The target is a pyrrolo-quinoline quinone repeat domain-containing protein from Sorangium.

Target sequence: MSEYRTTAAAPVLVAAFLGQIFGIDPVTGRVLWEHKQDGAGITSTALLITPAAIYAAALSSVTCLRYPTGELLWEVKTATHGRATLVLEGDRLFVAKQGEVECFSITGQHLWHNRFKGKGMGPVALGVPGNVAQADDKD

Starting antibody Fv, with VH and VL each numbered sequentially: VH: QVQLVQSGAEVKKPGASVKVSCKASGYDFTWSAMHWVRQAPGQGLEWMGWIFPAYNLINYAQKVQGRVTMTADTSTSTAYMDLRSLRSDDTAVYYCARQEPGKGMSVWGQGTTVTVSS VL: DIVMTQTPLSLSVTPGQPASISCKSSQSLENSLGINFFYWYLQKPGQPPQLLIYEASKRFSGVPDRFSGSGSGTDFTLKISRVEAEDVGIYYCMQSREKPYTFGQGTKVEIK

Predicted structure:
Amino acid sequence: MSEYRTTAAAPVLVAAFLGQIFGIDPVTGRVLWEHKQDGAGITSTALLITPAAIYAAALSSVTCLRYPTGELLWEVKTATHGRATLVLEGDRLFVAKQGEVECFSITGQHLWHNRFKGKGMGPVALGVPGNVAQADDKD
Amino acid sequence: QVQLVQSGAEVKKPGASVKVSCKASGYDFTWSAMHWVRQAPGQGLEWMGWIFPAYNLINYAQKVQGRVTMTADTSTSTAYMDLRSLRSDDTAVYYCARQEPGKGMSVWGQGTTVTVSS
Amino acid sequence: DIVMTQTPLSLSVTPGQPASISCKSSQSLENSLGINFFYWYLQKPGQPPQLLIYEASKRFSGVPDRFSGSGSGTDFTLKISRVEAEDVGIYYCMQSREKPYTFGQGTKVEIK
Repeated sequence: MSEYRTTAAAPVLVAAFLGQIFGIDPVTGRVLWEHKQDGAGITSTALLITPAAIYAAALSSVTCLRYPTGELLWEVKTATHGRATLVLEGDRLFVAKQGEVECFSITGQHLWHNRFKGKGMGPVALGVPGNVAQADDKD
Repeated sequence: QVQLVQSGAEVKKPGASVKVSCKASGYDFTWSAMHWVRQAPGQGLEWMGWIFPAYNLINYAQKVQGRVTMTADTSTSTAYMDLRSLRSDDTAVYYCARQEPGKGMSVWGQGTTVTVSS
Repeated sequence: DIVMTQTPLSLSVTPGQPASISCKSSQSLENSLGINFFYWYLQKPGQPPQLLIYEASKRFSGVPDRFSGSGSGTDFTLKISRVEAEDVGIYYCMQSREKPYTFGQGTKVEIK
């Protein structure tokens, strides 16, 4: 007898675009839930998914939803606008946009912001040993 | 209503271990840090560490690292603090405290008195 | 470790009079966004601590408006505009800027 019943959530496929986040049944393709982000624009949505949470970065926001249910845990504005690169390490979420890096706690507290003043703008690669996110070539 | 209910007082000899429980209710146990803070008789507060149950992410104060284990049982919404190799200077009231996201330690348990004497 | 130093350590107040408690940290508690990782707690006799102020100046839910926090960086103040009998206890400041989180030594407030 399998013991996969309730100790882990059933897999949910997450899709995000134009400030919309959908939970999808991977077997049937049916939408299970939807969340609309504040501060969304036409910029591509960055996703980072753990067994406990979904982190989604839109134009000017970062949203944290419970995985797999889509319940809003927190949503905050980012100081920088644009397409994001995300790294989660320890109790910190790093969000990089347009040559700047912001750090949030895993509960959405804004911890620091480095603008790298005078160093230009553009996509940012982020990483620590064993955990690297590459910059998107577009914008 | 948010509540934290701790296990009862303990009397221990040096070298023994103690495990204090903290049962939580009224909030999302998995998505809040649970802190442990102790207070020796007539003294101030000393932070011991925290656990974030959703990720099983734990941070210990260096002073107690190696002797303490913090765990959480999400099925019972109960946090545990296990302190080993007890010394007389571990005599204190031990508190669990829930950190409300973006704020401080907003709700505290009633405290568990641990007395270490020969 | 960040050292938190409170003054005074003891305060005796006539009911209805103001009270002021200072806390100084050995390092700045302010981040690049101007947020201070600084808190005030009250421990009433025989009770666990309770949160009064977070982010140096924000009152926690249910805390009376006679309590106000101010300051930034390394210097912080808690003021009670009119002390009441229920305000008796030990007041602790705390920082969460860096681990380990550390408390001040406490200020005992008594009623005359």

All structures and binding outcomes here are computed predictions, not measurements.

## Mutant 1: VL Ser32Arg

Would dropping VL Ser32Arg from the panel mean missing a better binder?

Prediction: No, drop it; modelled binding declines sharply.

In CDR-L1, Ser32 hydrogen-bonds to the backbone of target His113, a strand residue. With arginine, the antibody has no reliable placement. A long, positive side chain may be unwelcome near target Arg115 and Lys117. The starting design remains the incumbent, meaning the best so far.

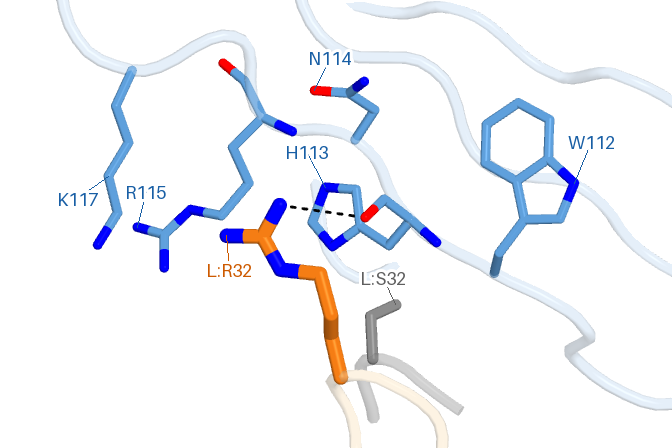
VL Ser32Arg near target Trp112, His113, Arg115 and Lys117, with the old side chain gray, the new one orange and target residues blue. Each close-up shows one of several predicted models, with close polar atoms joined by dashes; the text counts only contacts that most of the models share.

## Mutant 2: VH Leu57Lys

Would the antibody bind better or worse after VH Leu57Lys?

Prediction: Far worse, as modelled.

Leu57, in CDR-H2, rests against target loop residues Gly90 and Asp91. Lysine could in principle pair with that aspartate, but no dependable complex emerges. Leucine's compact, nonpolar shape may matter more than a complementary charge.

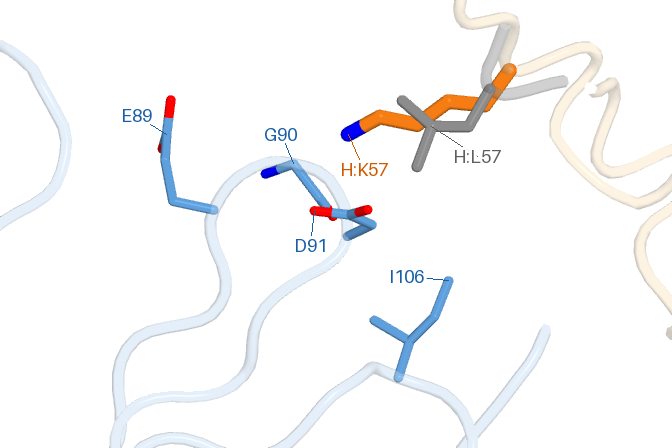
VH Leu57Lys laid onto the incumbent's pose, beside target Glu89, Gly90, Asp91 and Ile106.

## Mutant 3: VH Ala54Phe

What happens to binding in the VH Ala54Phe mutant?

Prediction: It is expected to fall steeply.

Ala54, in CDR-H2, only grazes target Ala52. Phenylalanine offers more surface, yet the mutant's position on the target is uncertain. There may be too little room for a ring.

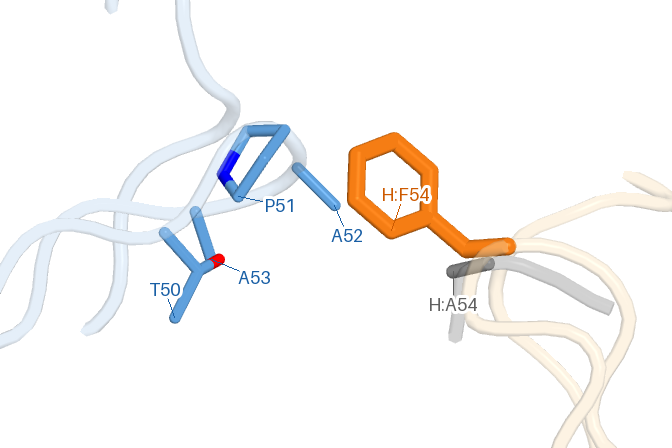
VH Ala54Phe overlaid on the incumbent's pose, with target Thr50, Pro51, Ala52 and Ala53.

## Mutant 4: VH Leu57Asn

I'm tempted to drop VH Leu57Asn. Would I miss a better binder?

Prediction: No; computed binding is much weaker.

Leucine's contact with target Gly90 and Asp91 gives way to a poorly defined complex. Asparagine is similar in size but polar, which suggests that size alone does not satisfy this position.

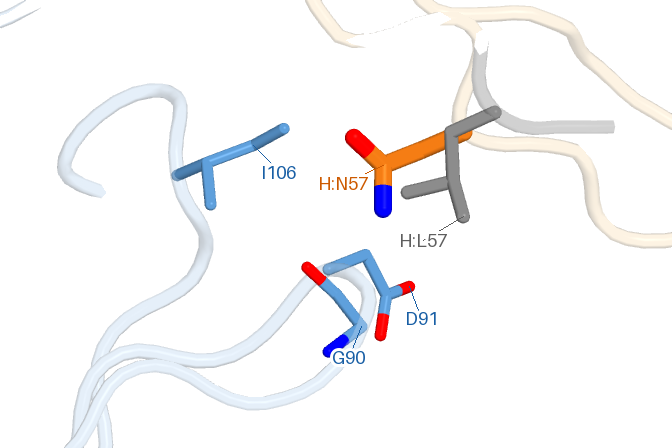
VH Leu57Asn beside target Gly90, Asp91 and Ile106.

## Mutant 5: VH Ala54Asp

Is binding better or worse after VH Ala54Asp?

Prediction: Much worse, according to the computation.

Alanine lies lightly against target Ala52, whereas the aspartate mutant cannot be placed with confidence. Since phenylalanine also fares badly, the shared problem may be extra size, with the cost of burying a charge possibly added here.

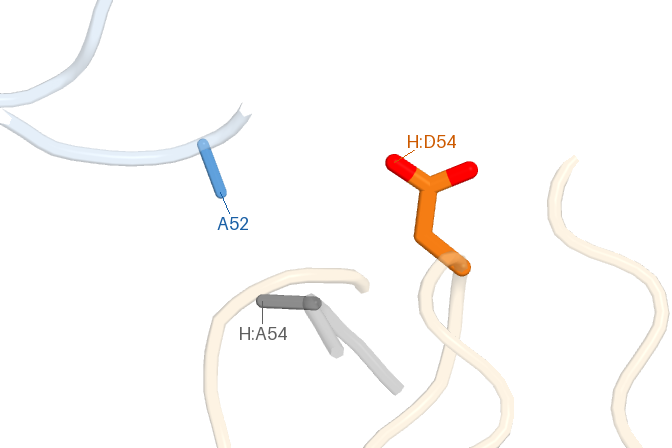
VH Ala54Asp superimposed on the incumbent's pose, next to target Ala52.

## Mutant 6: VH Pro101Leu

What does VH Pro101Leu do to binding?

Prediction: Modelled binding drops a long way.

Pro101, in CDR-H3, sits against target Thr107. Leucine leaves no trustworthy arrangement to inspect. Proline restricts the backbone, so a larger, more flexible residue may disturb both the loop's shape and its fit.

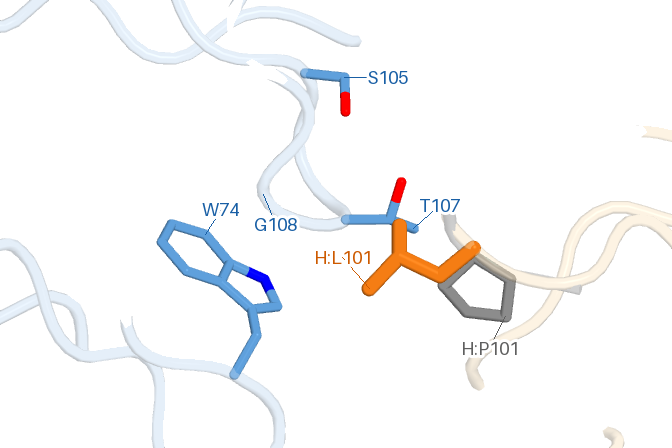
VH Pro101Leu laid onto the incumbent's pose, with target Trp74, Ser105, Thr107 and Gly108.

## Mutant 7: VH Tyr55Met

Would leaving out VH Tyr55Met mean missing a better binder?

Prediction: Yes, keep it; it is predicted to bind better.

In CDR-H2, VH Tyr55 hydrogen-bonds to target Thr50 and Tyr55 and lies against target Thr50, Ala52 and Ile106. Methionine keeps the packing with Thr50 and Ile106 and gives up the rest. The lost contacts do not explain a gain, though a flexible, nonpolar side chain may fit more easily than a rigid ring. VH Met55 is carried forward in the new incumbent.

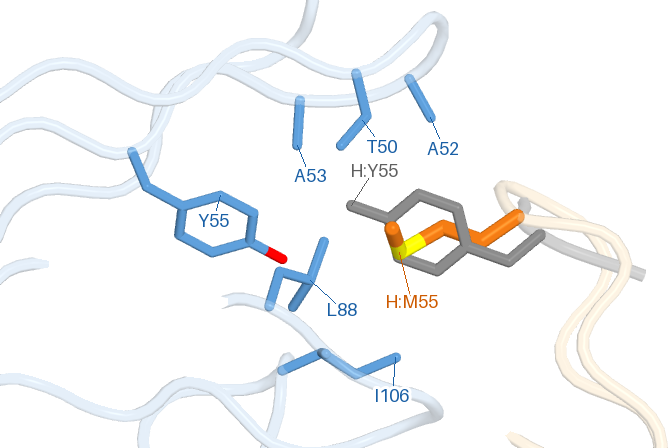
VH Tyr55Met among target Thr50, Ala52, Tyr55 and Ile106.

## Mutant 8: VH Phe52Trp

Would the antibody bind better or worse with VH Phe52Trp?

Prediction: Far worse than the incumbent, as computed.

Phe52, in CDR-H2, covers target loop residues Ile106 and Thr107. Tryptophan is also aromatic, but the complex becomes uncertain. Its larger double ring may overfill a space that suits phenylalanine.

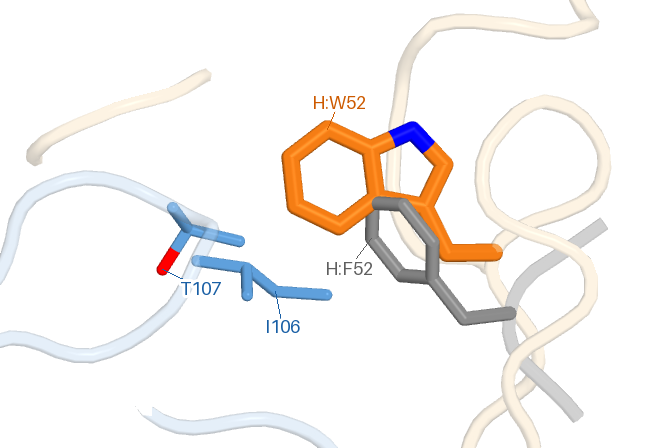
VH Phe52Trp beside target Ile106 and Thr107.

## Mutant 9: VH Ala54Leu

What happens to binding in the VH Ala54Leu mutant?

Prediction: It is expected to weaken greatly.

Alanine's slight contact with target Ala52 is replaced by no clear binding arrangement. Aromatic, acidic and aliphatic substitutions all fare badly here, and all are larger than alanine, pointing to limited space.

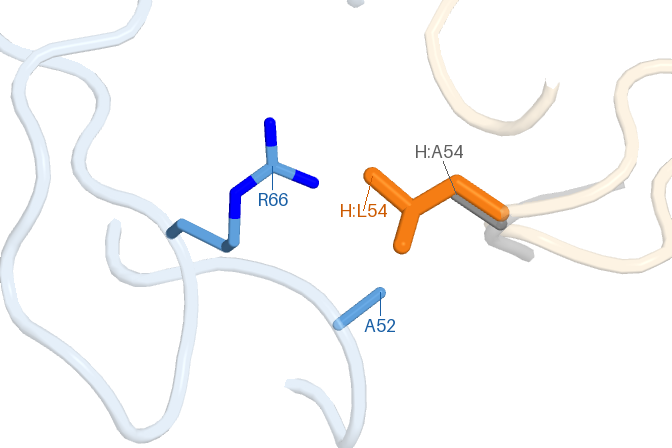
VH Ala54Leu overlaid on the incumbent's pose, near target Ala52 and Arg66.

## Mutant 10: VL Glu55Asp

I'm tempted to drop VL Glu55Asp. Would that cost me a better binder?

Prediction: No, its modelled binding is about the same.

Neither glutamate nor aspartate at this CDR-L2 position makes a persistent contact with the target. Shortening the side chain while keeping its charge probably leaves the interface undisturbed. The incumbent retains glutamate.

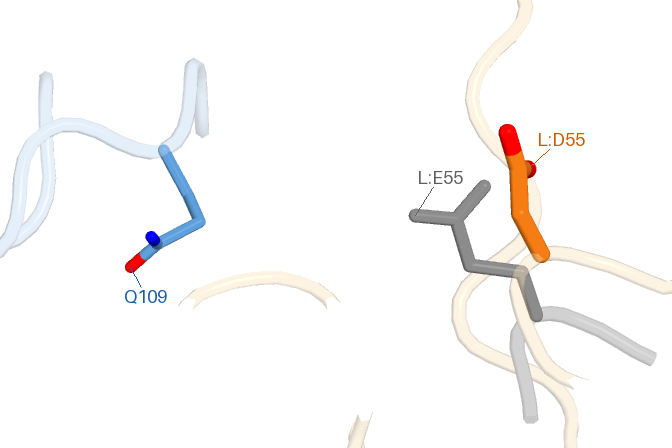
VL Glu55Asp with target Gln109.

## Mutant 11: VL Ile35Val

Is binding better or worse after VL Ile35Val?

Prediction: Neither; it is expected to be similar.

Ile35, in CDR-L1, just brushes target His110, and the shorter valine has no consistent contact. That light touch apparently contributes little. The incumbent is unchanged.

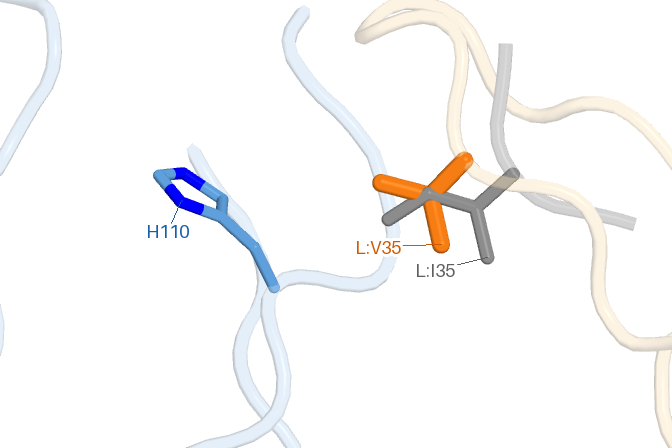
VL Ile35Val near target His110.

## Mutant 12: VH Leu57Tyr

How does binding respond to VH Leu57Tyr?

Prediction: Computed binding falls sharply.

Leucine lies against target Gly90 and Asp91, but with tyrosine the antibody cannot be positioned reliably. Taken with lysine and asparagine, this suggests that the site needs both moderate size and nonpolar character.

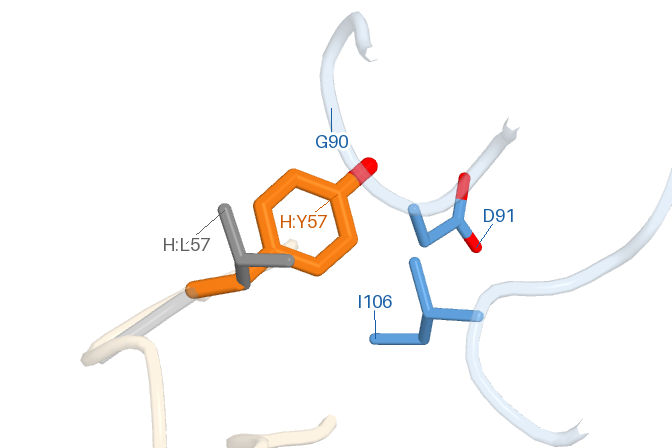
VH Leu57Tyr superimposed on the incumbent's pose, beside target Gly90, Asp91 and Ile106.

## Mutant 13: VL Ser32Asp

Would dropping VL Ser32Asp from the panel mean missing a better binder?

Prediction: Yes, keep it; modelled binding improves.

Aspartate preserves serine's hydrogen bond to the backbone of target His113 and adds packing against target Trp112 and His113. Next door, VL Asn31 loses its packing with target Leu111. The contrast with arginine suggests that a short hydrogen-bond acceptor suits this strand, perhaps helped by positive charge nearby. VL Asp32 joins VH Met55 in the incumbent.

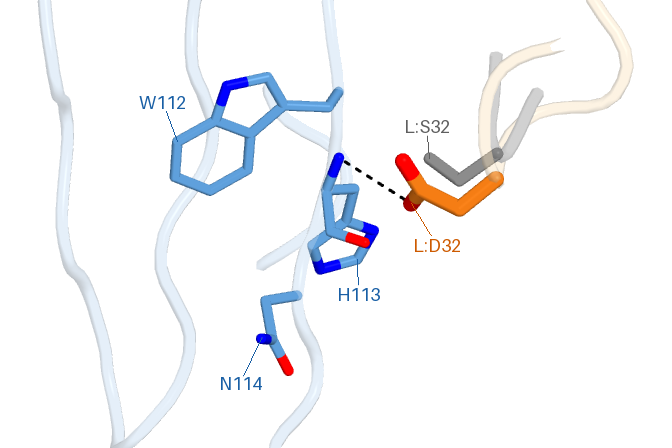
VL Ser32Asp alongside target Trp112, His113 and Asn114.

## Mutant 14: VH Leu57Asn

Would the current incumbent bind better or worse after VH Leu57Asn?

Prediction: Far worse, as modelled.

Leucine still meets target Gly90 and Asp91, and asparagine again leaves the complex undefined. The preference for leucine thus appears to hold with or without VH Met55 and VL Asp32.

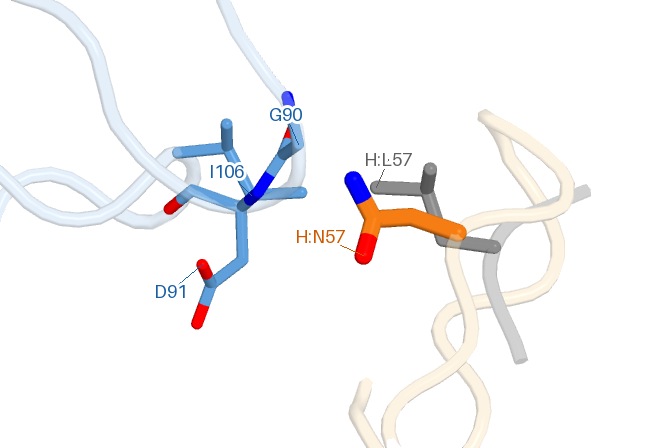
VH Leu57Asn with target Gly90, Asp91 and Ile106.

## Mutant 15: VH Trp31Ile

What happens to binding in the VH Trp31Ile mutant?

Prediction: It is expected to go down steeply.

Trp31, in CDR-H1, spans target strand residues Ala53, Cys64 and Leu73. The isoleucine mutant has no convincing placement. Although hydrophobic, isoleucine probably cannot cover this patch as tryptophan's broad, flat ring does.

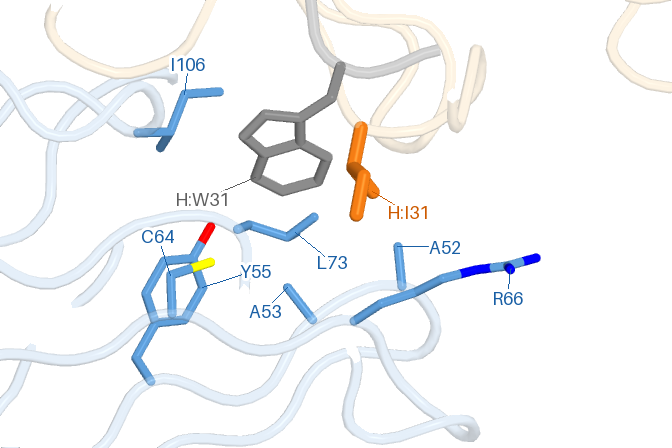
VH Trp31Ile among target Ala52, Ala53, Cys64, Arg66 and Leu73.

## Mutant 16: VH Ala33Phe

I'm tempted to drop VH Ala33Phe. Would I miss a better binder?

Prediction: Yes, keep it; computed binding is stronger.

Ala33, in CDR-H1, makes no lasting contact with the target. Phenylalanine reaches target Asp91, Ile106 and Thr107, apparently filling unused space against two loops. Meanwhile, VH Met55 gains contact with target Tyr55 and loses it with target Thr50. VH Phe33 enters the incumbent.

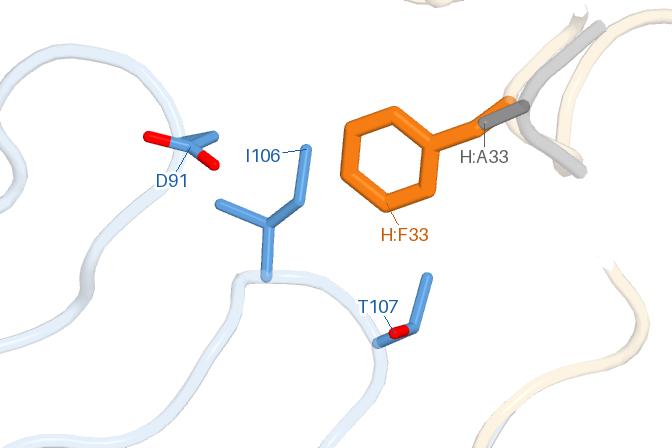
VH Ala33Phe beside target Asp91, Ile106 and Thr107.

## What the predictions favor

The best design overall combines VH Tyr55Met, VL Ser32Asp and VH Ala33Phe. It is predicted to bind far better than the starting design, with moderate confidence in its modelled interface.

Final sequence: VH: QVQLVQSGAEVKKPGASVKVSCKASGYDFTWSFMHWVRQAPGQGLEWMGWIFPAMNLINYAQKVQGRVTMTADTSTSTAYMDLRSLRSDDTAVYYCARQEPGKGMSVWGQGTTVTVSS VL: DIVMTQTPLSLSVTPGQPASISCKSSQSLENDLGINFFYWYLQKPGQPPQLLIYEASKRFSGVPDRFSGSGSGTDFTLKISRVEAEDVGIYYCMQSREKPYTFGQGTKVEIK

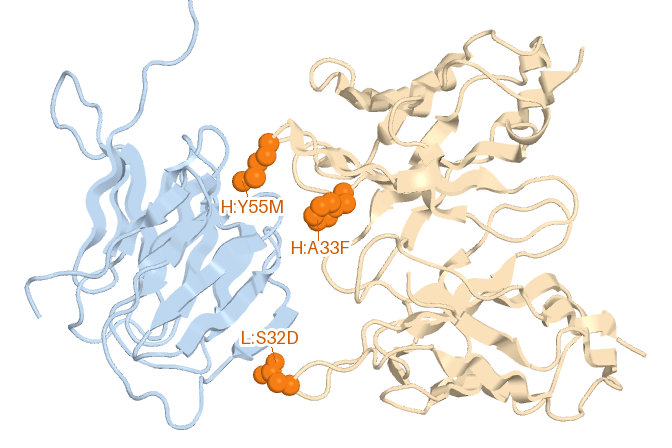
The whole final complex, with the target pale blue, the binder pale orange and side chains that differ from the start as orange spheres.

The predictions favor closely fitted, largely nonpolar side chains on VH. A broad aromatic, VH Trp31, covers target Ala52, Ala53, Cys64 and Leu73. VH Phe33 and Phe52 meet target Ile106 and Thr107, with VH Pro101 also against Thr107. VH Phe33, Trp50 and Leu57 gather around target Asp91, and flexible VH Met55 rests on target Tyr55.

Polar contacts complete the modelled interface. VH Asp28 forms a salt bridge with target Arg66, as does VL Lys99 with target Asp91, though no mutant tests either. VL Asn31, Arg97 and Asp32 hydrogen-bond to the target backbone at His110, Leu111 and His113, respectively, with VL Leu33 and Phe37 packed alongside. At VL position 32, a short acidic side chain fares best of those tried.

The predictions argue against enlarging VH Ala54 or Phe52, exchanging VH Leu57 for polar, charged or bulkier residues, shrinking VH Trp31, replacing VH Pro101 with leucine, or placing arginine at VL position 32. Conservative trimming of VL Ile35 or Glu55 makes little predicted difference. Added bulk is favored where there seems to be a gap to fill, as at VH position 33.